Mutations in a minibinder designed against TrbB

The starting design is a helical minibinder of 77 residues, modelled with its first and fifth helices against TrbB, a thiol-disulfide isomerase of the type-F conjugative transfer system. All structures and outcomes here are computed; none comes from measurement.

Target sequence: MKKSLLALLLLSSLAHASTWEEIAALDAEKSAVSAQPAAPASVSTTAARPARWLPLSNGQRVNLANWKVVVFIQSSCPYCHKFDPVLKATAEQHGFEVMAFSLDGQGDPTYPSPLMATPEVMKEFFAGLPVATPTTFLVNVNTMATFPLLQGAVEQPMFLSRLDEVFLFALQGGQQ

Starting design: SLSREERRRRGFDYLRAGAMNEENPKEFLKEFVREHLGDEAEAIVAAIDDDLDFDAILERITTEQAFRLGRAFFLSQ

Predicted complex (target, then binder):
Amino acid sequence: MKKSLLALLLLSSLAHASTWEEIAALDAEKSAVSAQPAAPASVSTTAARPARWLPLSNGQRVNLANWKVVVFIQSSCPYCHKFDPVLKATAEQHGFEVMAFSLDGQGDPTYPSPLMATPEVMKEFFAGLPVATPTTFLVNVNTMATFPLLQGAVEQPMFLSRLDEVFLFALQGGQQ
Amino acid sequence: SLSREERRRRGFDYLRAGAMNEENPKEFLKEFVREHLGDEAEAIVAAIDDDLDFDAILERITTEQAFRLGRAFFLSQ
């Protein structure tokens, strides 16, 4: 029985690994296009939020107050029902904010009032990705630089591991 | 690095999505522009009419203004 459960997890990992490689390739491409210098004006709306430092695996740190996670959901999405509570709890524990879009304009128990995704938003976020829910992006609130984070449902350890990878990539591109 | 047009469009697309989710998109957009652009607002507000022609509105917006508006909306969420 224990070995059968491990086999099921391996099959799920293979499916996610394929999508992950595609997202990682798009990370490099999207970051090269999306990256920009720090905002030229001192727009101080970010300064109203207290700093929340996240240590990264390379010994650097990032201020989570400079970032939001954008999640795409829809009402008839079983994986959203599993993932969205993990995302919300992780956001509360670490001090980052989440903005939700919905493909069908309807929310779920965790994010009951998302914005309906417009065609322009869908094109901007999913230009090089399969449209799927849940899908998360990491967005810098000062530069609006956008990085694909995850497609599919994961538990908190994998979410945090992926977050570290994307932050390391973003810092190499000059984000803060 | 993003081009000037890409930065302008990205910021504006967030605000466009926000406005289209409001009960009265025209009034929301006018109020939002006035709130966040102050003295610069009225040239843009003049392009906001019942048709909500976002291309016409974008023609009135500088890259800096579009970025400021889009960022302000994103932060408000």

On binder helix 1, Arg10 and Arg16 form salt bridges with target Glu124 and Glu120, respectively, and Asp13 lies between them. Binder Tyr14 rests on target Met99, Phe101, Phe125 and Met144, while Asn21 meets the target loop at Leu115 and Met116. Binder helix 5 runs past target Val141 and Met144. Each mutant is built on, and compared with, the best design so far, called the template.

Mutant 1. What does glutamate in place of Phe74, on helix 5, do? Prediction: The mutant scores far below the template. Phe74 lies against target Lys68, Val70, Met99, Val139, Val141 and Met144, and its backbone hydrogen bonds to Lys68. With glutamate, the binder cannot be placed reliably, probably because a charge is costly to bury in this mostly nonpolar patch. Phe74 stays.

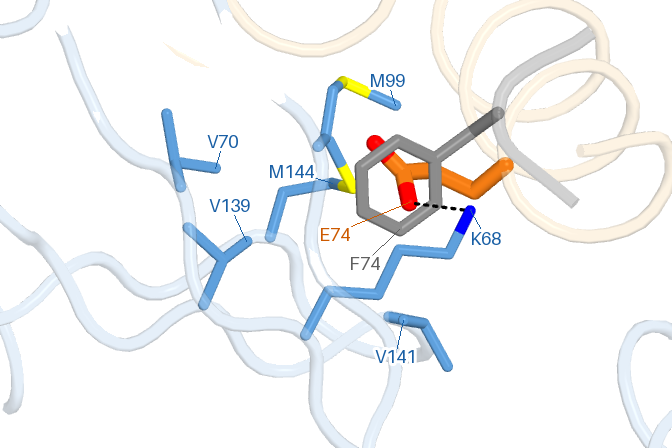
Glutamate (orange) in place of binder Phe74 (gray), with target Lys68, Val70, Met99, Val139, Val141 and Met144 in blue. Only one of the repeated predictions is pictured each time, with dashes for its possible hydrogen bonds; the discussion ignores those that don't recur across predictions.

Mutant 2. How does lysine in place of Glu64, also on helix 5, fare? Prediction: It scores about level with the template and is not kept. The pose shifts, but neither residue holds a lasting contact with TrbB, which may be why reversing the charge matters so little.

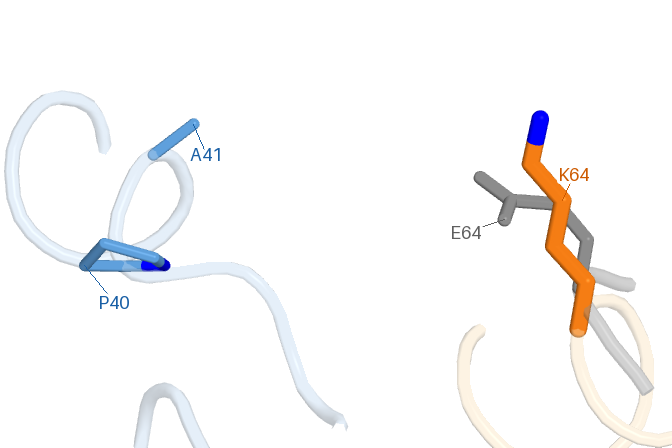
Lysine in place of binder Glu64, with target Pro40 and Ala41.

Mutant 3. What follows from valine in place of Asp13, on helix 1? Prediction: The effect is large and positive. Aspartate touches target Glu120 and sits near the like charge of Glu124. Valine fits against both and against target Val121; the binder shifts, and its Arg71 reaches target Met144. Relief of charge repulsion and added nonpolar contact are the likely reasons. This mutant becomes the template.

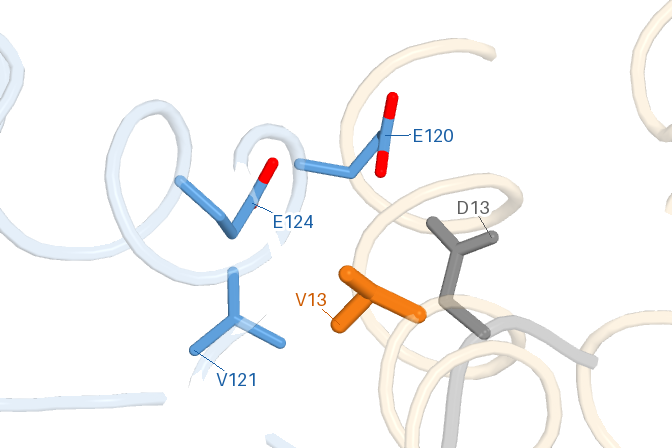
Valine in place of binder Asp13, with target Glu120, Val121 and Glu124.

Mutant 4. One helical turn along, what about tyrosine in place of Arg16? Prediction: This scores above the template. The salt bridge to target Glu120 disappears, but tyrosine still leans on that residue. In the adjusted pose, binder Met20 meets target Thr118 and binder Phe54 meets Glu120, so broader packing seems to outweigh the lost ion pair. Tyr16 is carried forward.

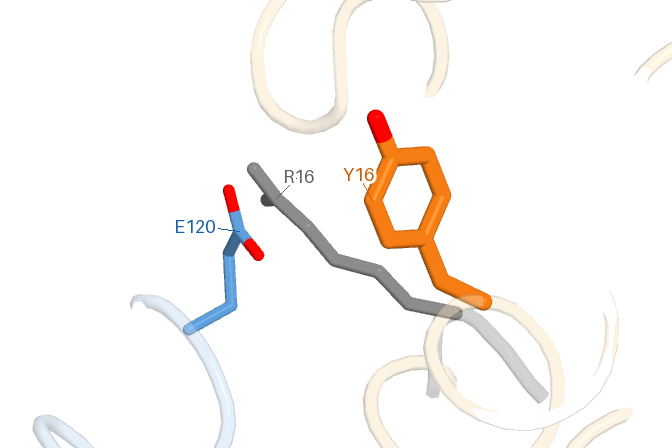
Tyrosine in place of binder Arg16, with target Glu120 and the old binder laid onto the new pose.

Mutant 5. What happens with leucine in place of both Phe67 and Phe74, on helix 5? Prediction: The effect is positive. Leu67 keeps target Met144 but loses Thr143. Leu74 retains the backbone hydrogen bond to target Lys68, while its packing narrows to Val141 and Met144. Binder Arg10 gains contact with Met144, and binder Arg71 loses its hydrogen bond to the Val141 backbone. These contacts do not readily explain the gain, and neither mutation can be credited alone. Both enter the template.

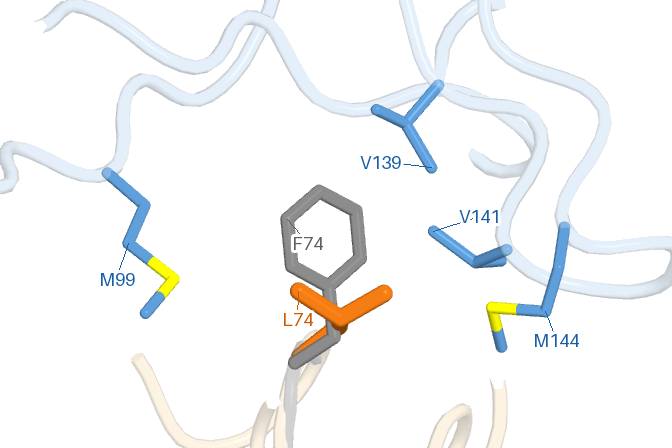
Leucine in place of binder Phe74, with target Met99, Val139, Val141 and Met144 and the old binder overlaid on the new pose.

Mutant 6. Does isoleucine in place of Gln77, at the binder's C-terminus, matter? Prediction: The effect is neutral. Isoleucine keeps glutamine's contact with target Met99 and adds Leu115, and the backbone of binder Leu75 hydrogen bonds to target Arg49. Contacts at a chain end may be too loosely held to count for much. Gln77 stays.

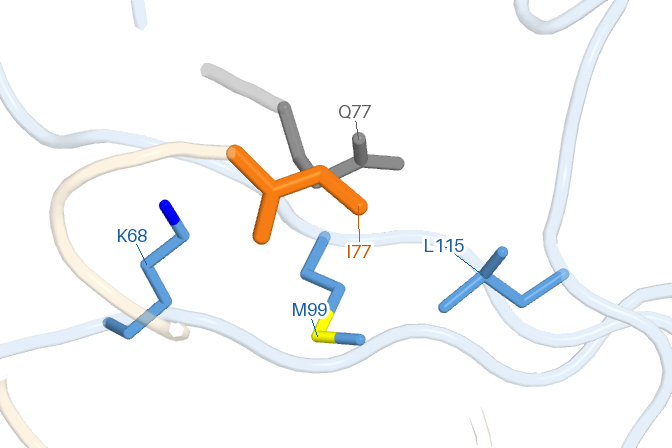
Isoleucine in place of binder Gln77, with target Lys68, Met99 and Leu115.

Mutant 7. How does helix 1 respond to tyrosine in place of Ala17? Prediction: The effect is strongly negative. Alanine only grazes target Phe101, Thr118 and Val121, whereas tyrosine presses on Thr118, Glu120 and Val121. Binder Val13 loses Glu120 and Val121, and binder Met20 loses Thr118. The ring appears to crowd out its neighbours, a cost that new contacts from binder Arg10 and Leu74 do not repay. Ala17 stays.

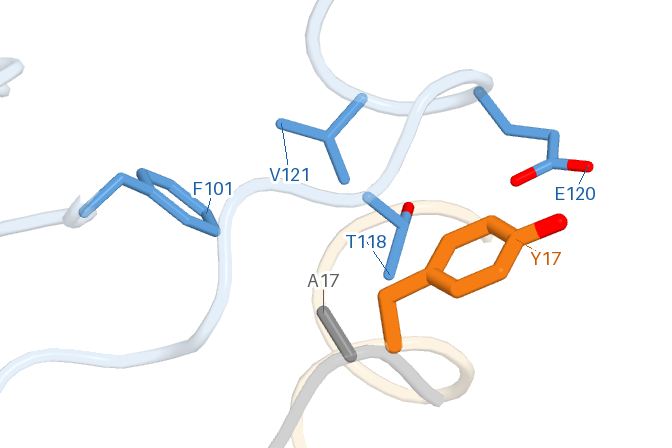
Tyrosine in place of binder Ala17, with target Phe101, Thr118, Glu120 and Val121.

Mutant 8. What comes of methionine in place of Phe73, on helix 5? Prediction: The two designs score about alike. The ring rests on target Leu115, while methionine finds no lasting partner, suggesting that this contact contributes little. The template is unchanged.

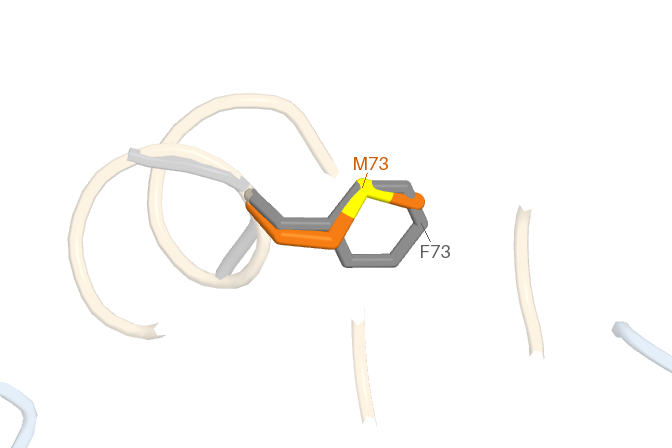
Methionine in place of binder Phe73, with the old binder overlaid on the new pose and no target residue near enough to draw.

Mutant 9. What does glutamine in place of Asn21, on helix 1, change? Prediction: There is no clear effect. The longer amide still touches target Leu115 and Met116 but loses the hydrogen bond to the Met116 backbone, and binder Met20 leaves target Thr118. Neither lost contact appears essential. Asn21 stays.

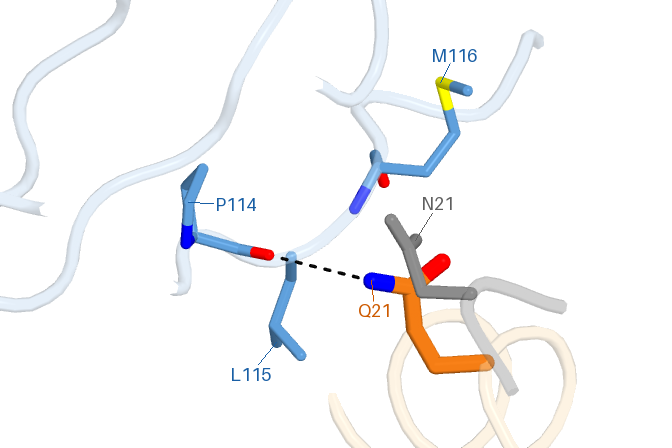
Glutamine in place of binder Asn21, with target Pro114, Leu115 and Met116.

Mutant 10. What about glutamine in place of Ser1 together with aspartate in place of Leu75? Prediction: The pair scores on a par with the template. At the N-terminus, a backbone hydrogen bond to target Ser34 gives way to a glancing contact with Lys30. On helix 5, Leu75 lies against target Val141, whereas aspartate merely brushes Arg49. Both binder positions look peripheral, and neither mutation is kept.

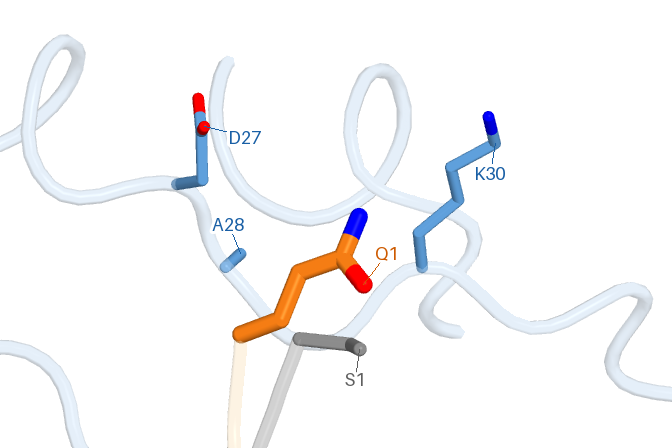
Glutamine in place of binder Ser1, with target Asp27, Ala28 and Lys30 and the old binder overlaid on the new pose.

Mutant 11. How does glutamate in place of both Tyr16 and Leu75 fare? Prediction: It scores far below the template and is set aside. The binder takes a different pose in which neither glutamate engages TrbB, so their positions no longer touch target Glu120 and Val141, respectively. Since mutant 10 tolerates an acid at 75, repulsion between binder Glu16 and target Glu120 is the likelier cause, though this pair cannot prove it.

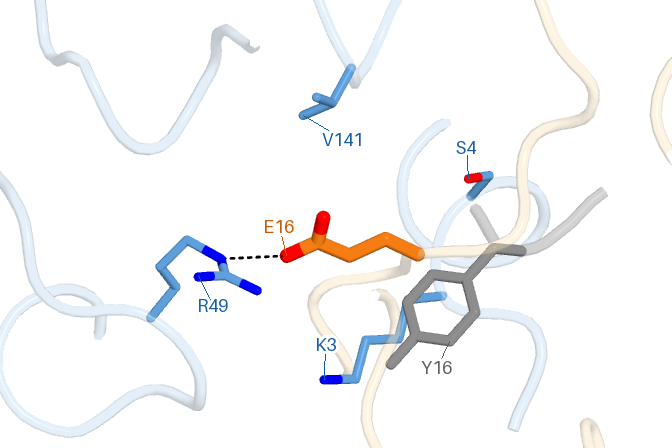
Glutamate in place of binder Tyr16, with target Lys3, Ser4, Arg49 and Val141 and the old binder overlaid on the new pose.

Mutant 12. What does phenylalanine in place of Tyr16 do? Prediction: The effect is neutral. Either ring lies on target Glu120, so the hydroxyl seems dispensable. A new hydrogen bond from the backbone of binder Gln77 to target Lys68 brings no evident benefit. Tyr16 stays.

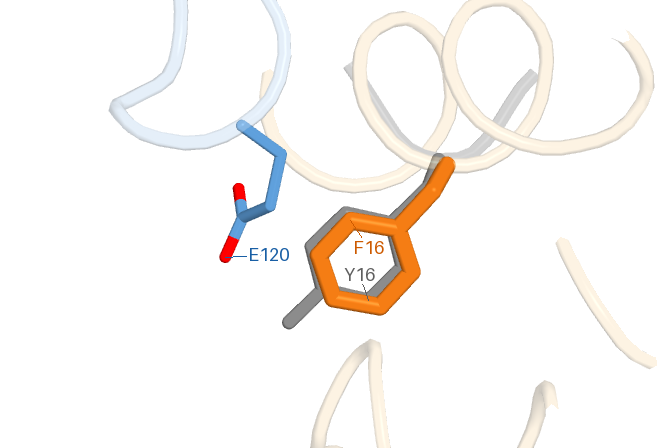
Phenylalanine in place of binder Tyr16, with target Glu120.

Mutant 13. Does isoleucine in place of Leu75 make a difference? Prediction: It scores much like the template. The side chain trades target Val141 for Arg49, consistent with a tolerant position at the edge of the interface. Leu75 stays.

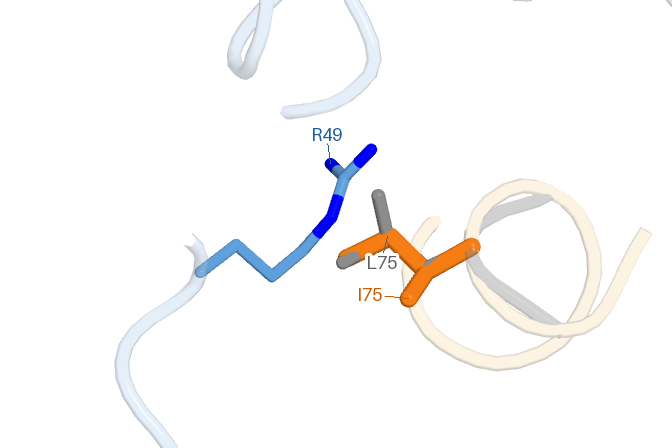
Isoleucine in place of binder Leu75, with target Arg49 and the old binder overlaid on the new pose.

Mutant 14. What follows from serine in place of Asn21? Prediction: Little changes. Serine keeps the hydrogen bond to the target Met116 backbone but gives up the packing against Leu115 and Met116, while binder Leu74 gains target Met99. A small polar residue apparently suffices, but the template keeps Asn21.

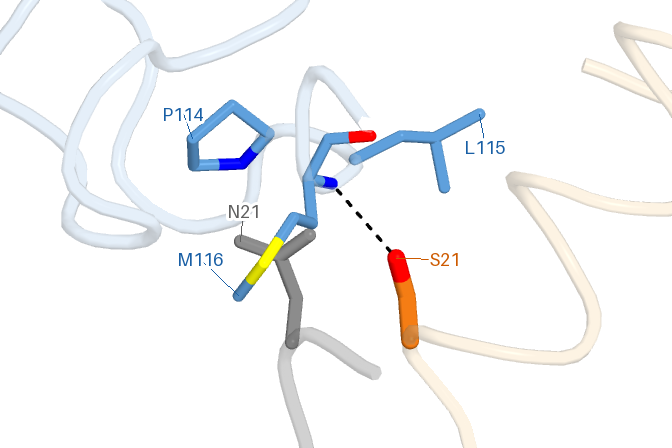
Serine in place of binder Asn21, with target Pro114, Leu115 and Met116.

Mutant 15. What happens with tyrosine in place of both Arg9 and Asn21, on helix 1? Prediction: The effect is negative. Tyr9 gives up arginine's salt bridge to target Glu124, though it touches Glu120 and Glu124 and hydrogen bonds to the Glu120 backbone. Tyr21 keeps target Leu115 but loses Met116. As the pose shifts, binder Val13 leaves Glu124, while binder Arg10 and Leu74 gain contacts. The lost salt bridge, the bulk at 21 or both could be responsible. Neither mutation is kept.

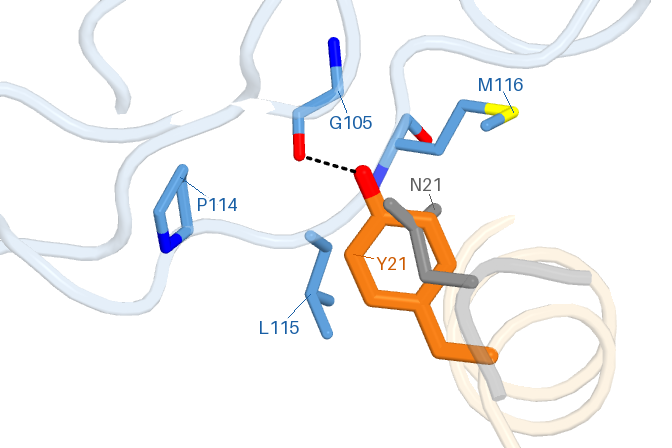
Tyrosine in place of binder Asn21, with target Gly105, Pro114, Leu115 and Met116.

The best design overall is mutant 5, which carries Val13, Tyr16, Leu67 and Leu74. It scores far above the starting design, and its interface is predicted with confidence.

Final design: SLSREERRRRGFVYLYAGAMNEENPKEFLKEFVREHLGDEAEAIVAAIDDDLDFDAILERITTEQALRLGRAFLLSQ

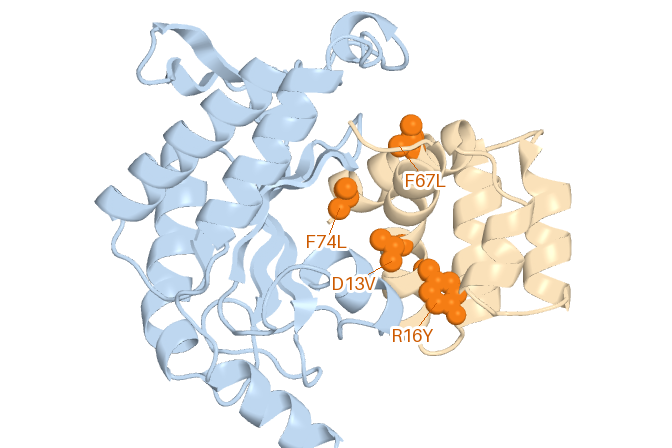
The whole final complex, with TrbB pale blue, the binder pale orange and the side chains that differ from the start as orange spheres.

What does TrbB want from a binder? On helix 1, the predictions favor uncharged packing against the acidic target helix bearing Glu120 and Glu124: valine at binder position 13, an aromatic ring at 16 and a small residue at 17. Binder Arg9 and Arg10 pair with target Glu124, and binder Tyr14 covers a nonpolar patch, although none of these is tested alone. Asparagine, glutamine and serine serve about equally at 21.

On helix 5, the predictions favor a nonpolar residue at 74, facing target Val141 and Met144, with leucines at 67 and 74 jointly preferred to phenylalanines. Binder positions 1, 64, 73 and 77 tolerate the changes tried, as does 75 with isoleucine or aspartate. The things to avoid are acids at 13 and 74, probably an acid at 16, a bulky ring at 17, and tyrosines at 9 and 21 together.